# A nanobody against a bacterial tetratricopeptide repeat protein

Our target is a tetratricopeptide repeat protein from bacteria: MEMNEQLHQKIVKLCEEGDQFAELQQMSEAIAFYQRALELVPEPKEKWSAATWIYGTLGDTYFLIKNYEDAIRSLEYALKCPDGNENPFLLLRLGESFYELGEFEKAKAYLYKAYQIEDYKIFFQEDDKYFKLIIELI

Our starting nanobody, numbered sequentially along the chain, is: QVQLQESGGGLVQAGGSLRLSCAASGSISSFNSVGWYRQAPGKQREFVAISRFGSPFYAGSVKGRFTISRDNAKNTVYLQMNSLEPEDTAVYYCNVRGLSARYWGQGTQVTVSA

Computed backbone of the complex, before any changes:
Amino acid sequence: MEMNEQLHQKIVKLCEEGDQFAELQQMSEAIAFYQRALELVPEPKEKWSAATWIYGTLGDTYFLIKNYEDAIRSLEYALKCPDGNENPFLLLRLGESFYELGEFEKAKAYLYKAYQIEDYKIFFQEDDKYFKLIIELI
Amino acid sequence: QVQLQESGGGLVQAGGSLRLSCAASGSISSFNSVGWYRQAPGKQREFVAISRFGSPFYAGSVKGRFTISRDNAKNTVYLQMNSLEPEDTAVYYCNVRGLSARYWGQGTQVTVSA
């Protein structure tokens, strides 16, 4: 399914602006730009690769500001979008978000799936506690 | 600290092809986004292609002609450029990005002659 070219460019530009704010640690502004980009994605949003991209990015950003509930919501939507299913980075962040909320059985499930796909390397820059949660399953 | 080095640029005639490579000094498996940007003389840097969460997006001017890919085992990002046009002349920069880190390459010149 192909998105209108001009609409696609608007979405990408908004996401790039969001990324610039995130790099400056201005996360509220970054989220606002990603949400504006998401509003431009045609319904049903889950049919578009742009939705995977934006929901995944929102999930990452919510995680960084410790809004784990909104991170989970965003990441679960991203998993339903094109190329989101079994995406190891989405699974990693989802598992980490569940961990932070104390949902350890869900955290184990998602973190272990990420490990099965990318092994230890995906945890290289993460807090050791996440990998330690799944070490018994290895 | 990841360092990126582009290669594969050069001079090519319109209608030709080039494959750019971007070699990383370390693992890129934990970066959810890889991309290529370009800057022509006197212009601002512009988006060319970004793959985020495995989903590639392209600037309208290159869609159908350029393909971004990555090989995590080789820590390398690629840009296959086909049907090149003089308007594609620019310095091309690769980029990798995760949650708290982004890295840029030094750039490689692509010149497309009429």

All structures and binding effects here are computational predictions, with no experimental measurements behind them.

## Arg52 and the CDR1 loop

We begin with two binder swaps, Arg52 to Phe and Arg102 to Glu. This variant is predicted to be far less able to bind than the parent, meaning our best design so far. In the parent, CDR2's Arg52 forms a salt bridge with target Asp19, lies against target Trp53 and hydrogen-bonds to target Thr57. Arg102, in CDR3, pairs with target Glu23. The variant has no reliable pose, plausibly because both positive charges leave an acidic surface, but we cannot divide the blame.

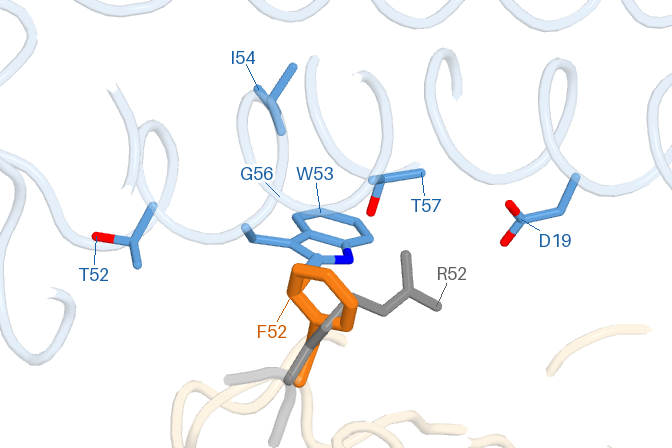
Arg52 to Phe near target Asp19, Trp53 and Thr57, with the old side chain gray, the new one orange and target residues blue. Only one of the repeated predictions is pictured each time, with dashes for its possible hydrogen bonds; the discussion ignores those that don't recur across predictions.

Now take Ser29 to Gly with Phe31 to Val, both in CDR1. This binder is a much weaker predicted hit than the parent. Ser29 normally rests against target Lys121, and Phe31 only grazes target Gln125. Such modest contacts hardly explain why the pose becomes uncertain. Perhaps these residues help shape the loop.

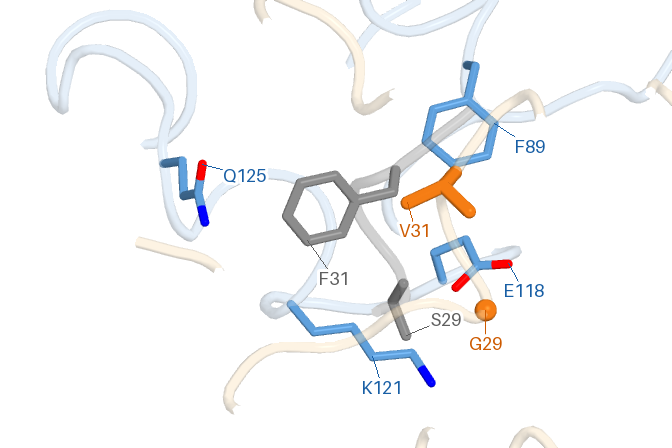
Ser29 to Gly and Phe31 to Val, with target Phe89, Glu118, Lys121 and Gln125.

Carrying Arg52 to Gln alone, the modelled complex appears far less stable than the parent's. No dependable pose emerges. Glutamine can still hydrogen-bond, but it is shorter and neutral, so it cannot make the salt bridge to target Asp19. Since this swap stands alone, we can infer that arginine's charge, reach or shape matters here.

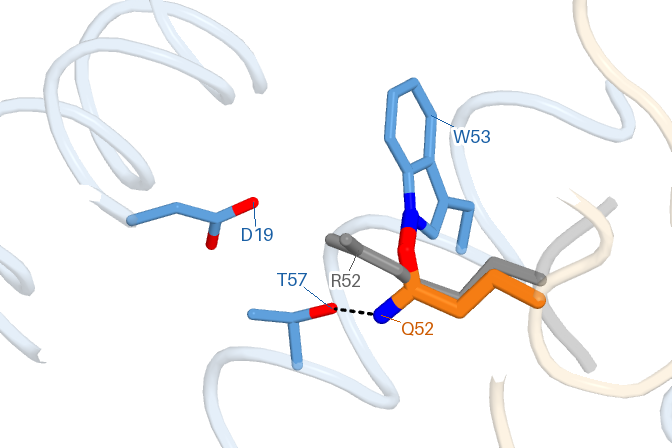
Arg52 to Gln beside target Asp19, Trp53 and Thr57.

The variant with Arg52 to Ile and Phe57 to Leu is expected to bind far less well, and its placement is unresolved. Isoleucine offers nothing polar to target Asp19 or Thr57. Leucine removes the CDR2 ring that sits among target His8, Ser49, Ala50 and Trp53. Losing the arginine could be enough, so we learn little about leucine.

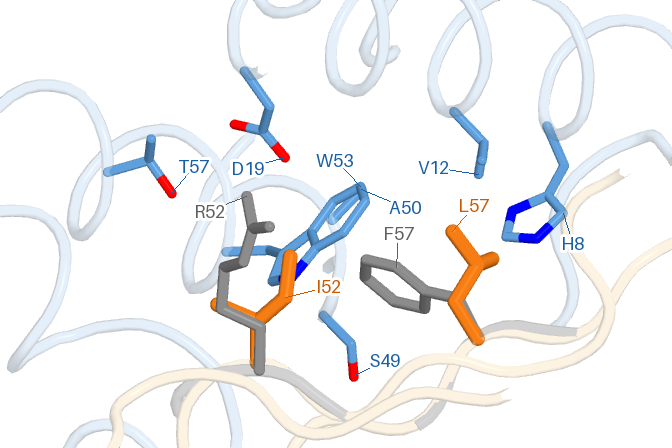
Arg52 to Ile and Phe57 to Leu, overlaid on the parent's pose, with target His8, Asp19, Trp53 and Thr57.

With Asn32 to Asp and Arg52 to Phe, we get a far weaker predicted hit. In the parent, CDR1's Asn32 hydrogen-bonds to target Asp60 and touches target Phe89. Aspartate would put like charges together there, although the missing arginine might by itself explain the lack of a trustworthy pose.

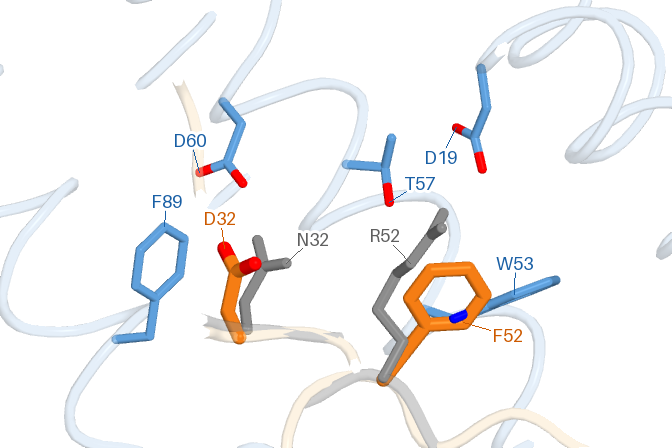
Asn32 to Asp and Arg52 to Phe, overlaid on the parent's pose, with target Asp19, Trp53, Asp60 and Phe89.

Carrying Phe31 to His and Arg52 to Leu, the complex again appears much less stable in prediction, with no settled arrangement. Phe31 has only its glancing contact with target Gln125 to lose. The likelier culprit is leucine, which could cover target Trp53 but cannot pair with Asp19.

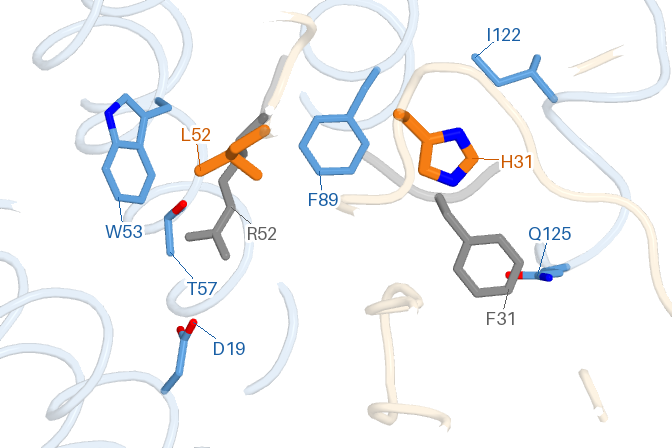
Phe31 to His and Arg52 to Leu, with target Asp19, Trp53, Phe89 and Gln125.

Next come Asn32 to Phe and Arg52 to Trp, which are predicted to leave the binder far less able to bind. The rings replace polar partners of target Asp60 and Asp19, and no credible pose results. Tryptophan has size but no positive charge. With Arg52 gone, we cannot judge Phe32 separately.

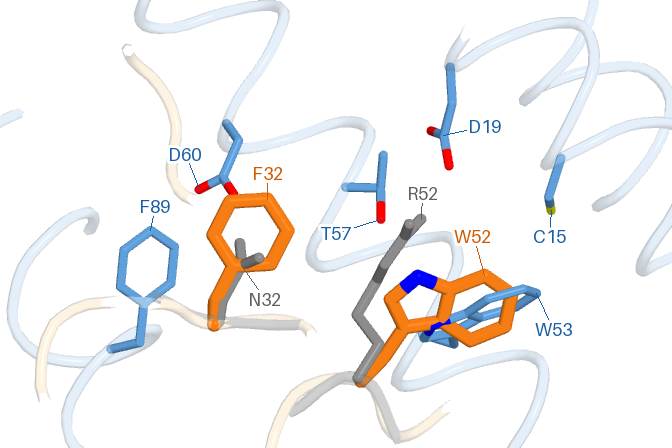
Asn32 to Phe and Arg52 to Trp, overlaid on the parent's pose, with target Asp19, Trp53, Asp60 and Phe89.

## The CDR1 edge and position 57

The binder with Ser27 to Arg is a much weaker predicted hit, and it cannot be placed with confidence. Ser27, in CDR1, makes no consistent contact with the target, so the contacts offer no explanation. A long, charged side chain might disturb the loop, but that is a guess.

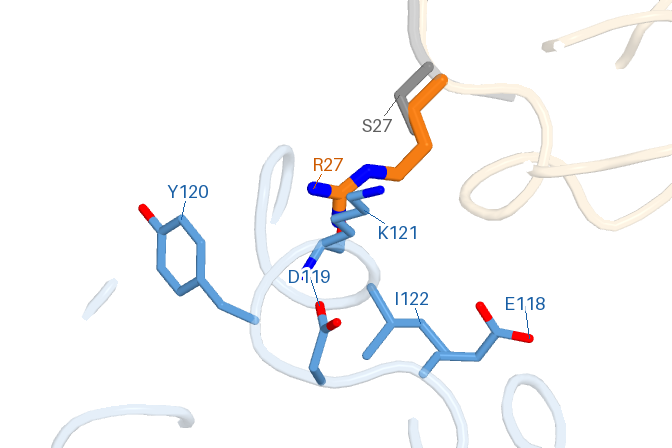
Ser27 to Arg, overlaid on the parent's pose, with target residues Glu118 through Ile122.

Carrying Ser30 to Gln and Phe57 to Trp, the modelled complex appears far more stable than the parent's. Ser30 only skims the target, whereas the longer Gln30 settles against target Ile122, Phe124 and Gln125. Trp57 keeps the contacts with target Ala50 and Trp53, and trades His8 and Ser49 for the hydrophobic Ile11 and Val12.

Both swaps plausibly bury more surface, though we cannot credit either alone. This variant becomes the parent.

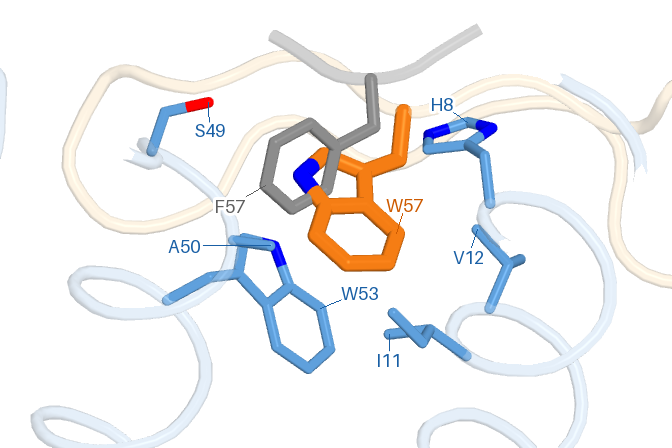
Phe57 to Trp among target His8, Ile11, Val12, Ser49, Ala50 and Trp53.

## The acidic patch and the CDR2 tip

The Arg97 to Tyr variant is predicted to be much less able to bind. Arg97, in CDR3, makes salt bridges with target Asp19 and Glu23, while tyrosine merely brushes target Ala22. The binder's Arg102 picks up a salt bridge to Asp19, apparently without making up the loss. A neutral ring seems a poor match for this acidic patch.

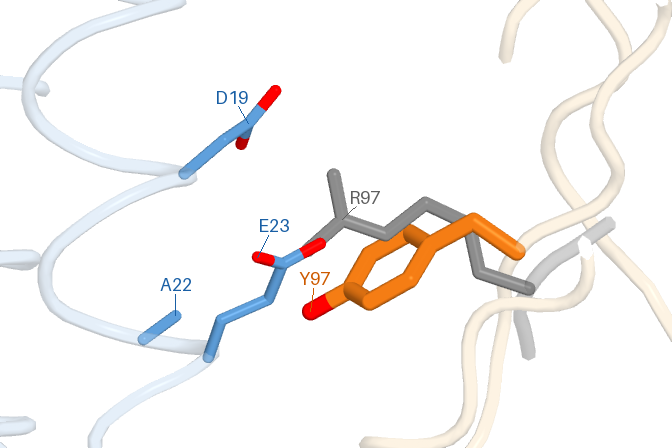
Arg97 to Tyr near target Asp19, Ala22 and Glu23.

With Asn32 to Phe and Ser55 to Tyr, the binder is a stronger predicted hit than the parent. Phe32 gives up the hydrogen bond to target Asp60 but lies against both Asp60 and Phe89. In CDR2, Ser55 makes only faint contacts. Tyr55 reaches the target's Ser49, Thr52 and Asp83, hydrogen-bonding to Asp83 and the backbone of Pro82.

Either ring could supply the gain, and we carry both forward. Notice that Phe32 was also in an earlier losing variant, which fits the idea that losing Arg52 was the trouble there.

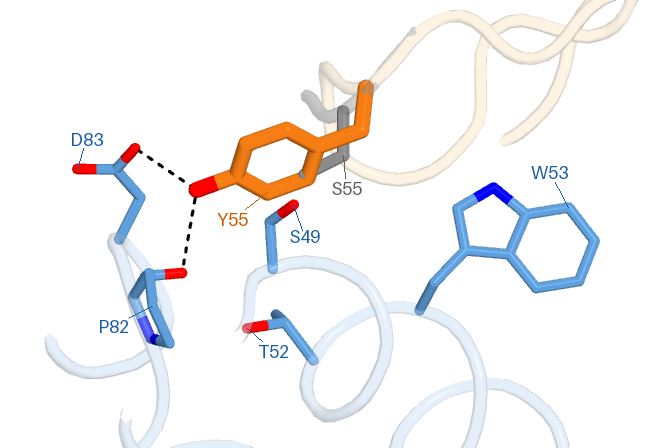
Ser55 to Tyr with target Ser49, Thr52, Trp53, Pro82 and Asp83.

Carrying Phe53 to Thr and Ala101 to Met, the predicted complex appears far less stable and has no well-defined pose. The binder's Phe53, in CDR2, nestles among target Trp53, Gly56, Phe89 and Leu90. Glycine's lack of a side chain leaves room for a ring, which threonine probably cannot fill. Methionine could also crowd target Gln125, which CDR3's Ala101 touches, so the cause stays open.

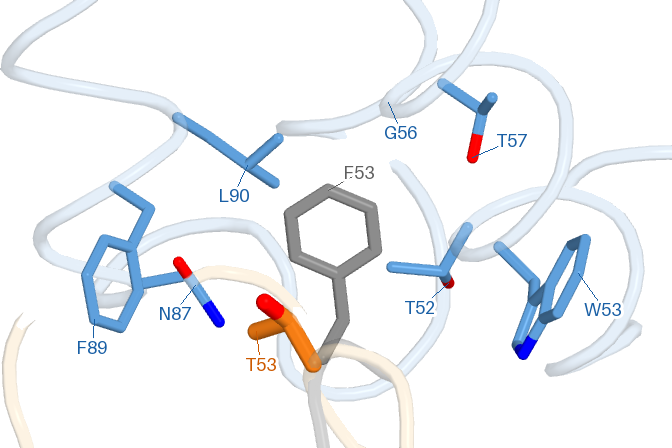
Phe53 to Thr, overlaid on the parent's pose, with target Trp53, Gly56, Phe89 and Leu90.

The variant with Arg52 to Lys and Phe53 to Glu is expected to bind far less well, again without a reliable pose. Lysine keeps the charge but lacks arginine's flat, hydrogen-bonding head, and may not serve target Asp19, Trp53 and Thr57 at once. Glutamate brings a charge into the hydrophobic site by target Phe89 and Leu90. Either could be responsible.

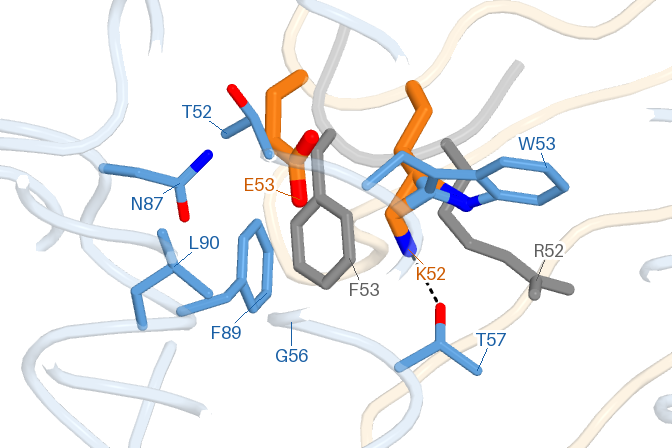
Arg52 to Lys and Phe53 to Glu, with target Trp53, Gly56, Thr57, Phe89 and Leu90.

## Along CDR3 and across to CDR2

With Arg97 to Lys and Ser100 to Ala, we have a much weaker predicted hit. In this parent, Arg97 bridges target Asp19 and Asp60, while lysine holds only Asp19. Ser100 touches target Gln125 and hydrogen-bonds to Glu126, and alanine keeps neither contact.

Elsewhere, the binder's Ala101 leaves Gln125 and its Trp104 loses a hydrogen bond to target Glu23, although Arg102 now touches Glu23. The loop's polar network seems to loosen, but we cannot pin that on one swap.

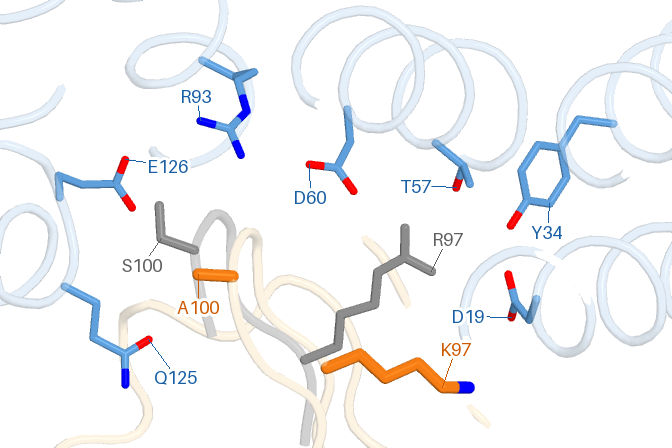
Arg97 to Lys and Ser100 to Ala, with target Asp19, Asp60, Gln125 and Glu126.

Carrying Leu99 to Phe, the modelled complex appears more stable than the parent's. Leucine lies against target Leu92 and Arg93, with a backbone hydrogen bond to Arg93. Phenylalanine keeps all of this and also reaches target Asp60 and Phe89, suggesting that the broader ring fills the site better.

Other contacts shift too. The binder's Ser29 meets target Lys121, its Phe53 backbone bonds to target Asn87, and its Ser100 bonds to the backbone of target Gln125, while Ala101 loses touch with Gln125. This single swap earns the credit, and we keep it.

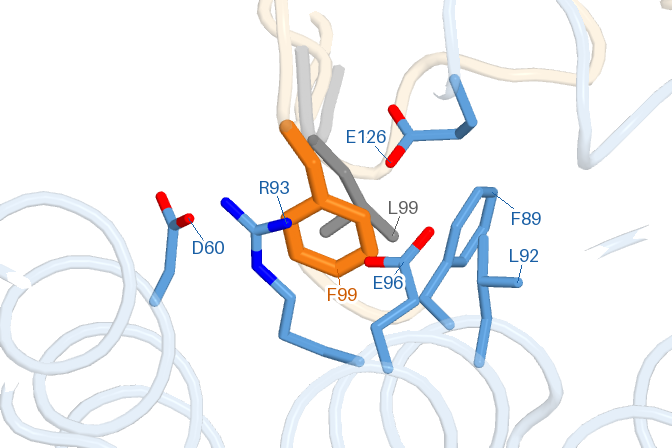
Leu99 to Phe among target Asp60, Phe89, Leu92 and Arg93.

The variant with Trp57 to Tyr and Phe99 to Leu is predicted to be far less able to bind. Tyr57 still touches target His8, Val12 and Trp53 and hydrogen-bonds to the Ala50 backbone, but loses tryptophan's packing against Cys15 and Ala50. Leu99 gives up target Asp60 and Phe89 while reaching Glu126.

The binder's Gln30 gains contact with target Gln125, but hydrogen bonds from Arg52 to target Thr57 and from Tyr103 to Gln125 disappear. Returning to leucine undoes a known predicted gain, and the size of the drop suggests that tyrosine costs something too. We stay with the parent.

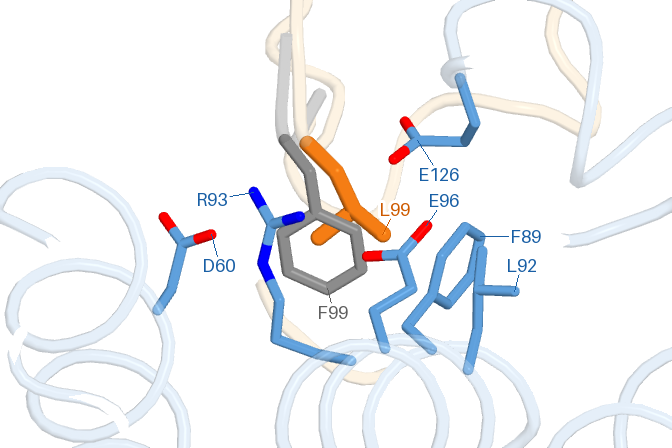
Phe99 to Leu with target Asp60, Phe89, Leu92, Arg93 and Glu126.

## What the target asks of a binder

The best design overall carries Ser30 to Gln, Asn32 to Phe, Ser55 to Tyr, Phe57 to Trp and Leu99 to Phe. It has a confidently modelled interface and is predicted to bind far better than our starting nanobody.

Its sequence is: QVQLQESGGGLVQAGGSLRLSCAASGSISQFFSVGWYRQAPGKQREFVAISRFGYPWYAGSVKGRFTISRDNAKNTVYLQMNSLEPEDTAVYYCNVRGFSARYWGQGTQVTVSA

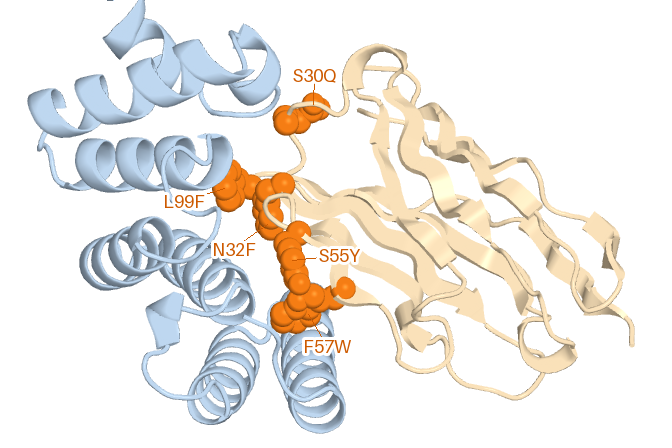
The whole final complex, with the target pale blue, the binder pale orange and side chains that differ from the start as orange spheres.

The predictions favor arginine at binder positions 52 and 97, facing the target's acidic centre. Arg52 ties together target Asp19, Trp53 and Thr57, while Arg97 spans Asp19 and Asp60. Single neutral swaps at either position bring large predicted losses. Lysine appears only in paired swaps, both of which fare badly.

Around these charges, the predictions favor aromatic rings. The binder's Phe32, Phe53 and Phe99 all meet target Phe89. Its Trp57 covers target His8, Val12, Cys15, Ala50 and Trp53, and its Tyr55 ends up against target Ser49 and Trp53. Among these rings, only Phe99 has its benefit shown by a single swap.

At the rim, the favored design has Gln30 reaching target Ile122 and Phe124, and Ser100 hydrogen-bonding to target Gln125 and Glu126. The predictions argue against removing either central arginine or putting arginine at position 27. More tentatively, they disfavor acids facing the target's acids, and smaller or charged replacements for the rings at binder positions 53, 57 and 99.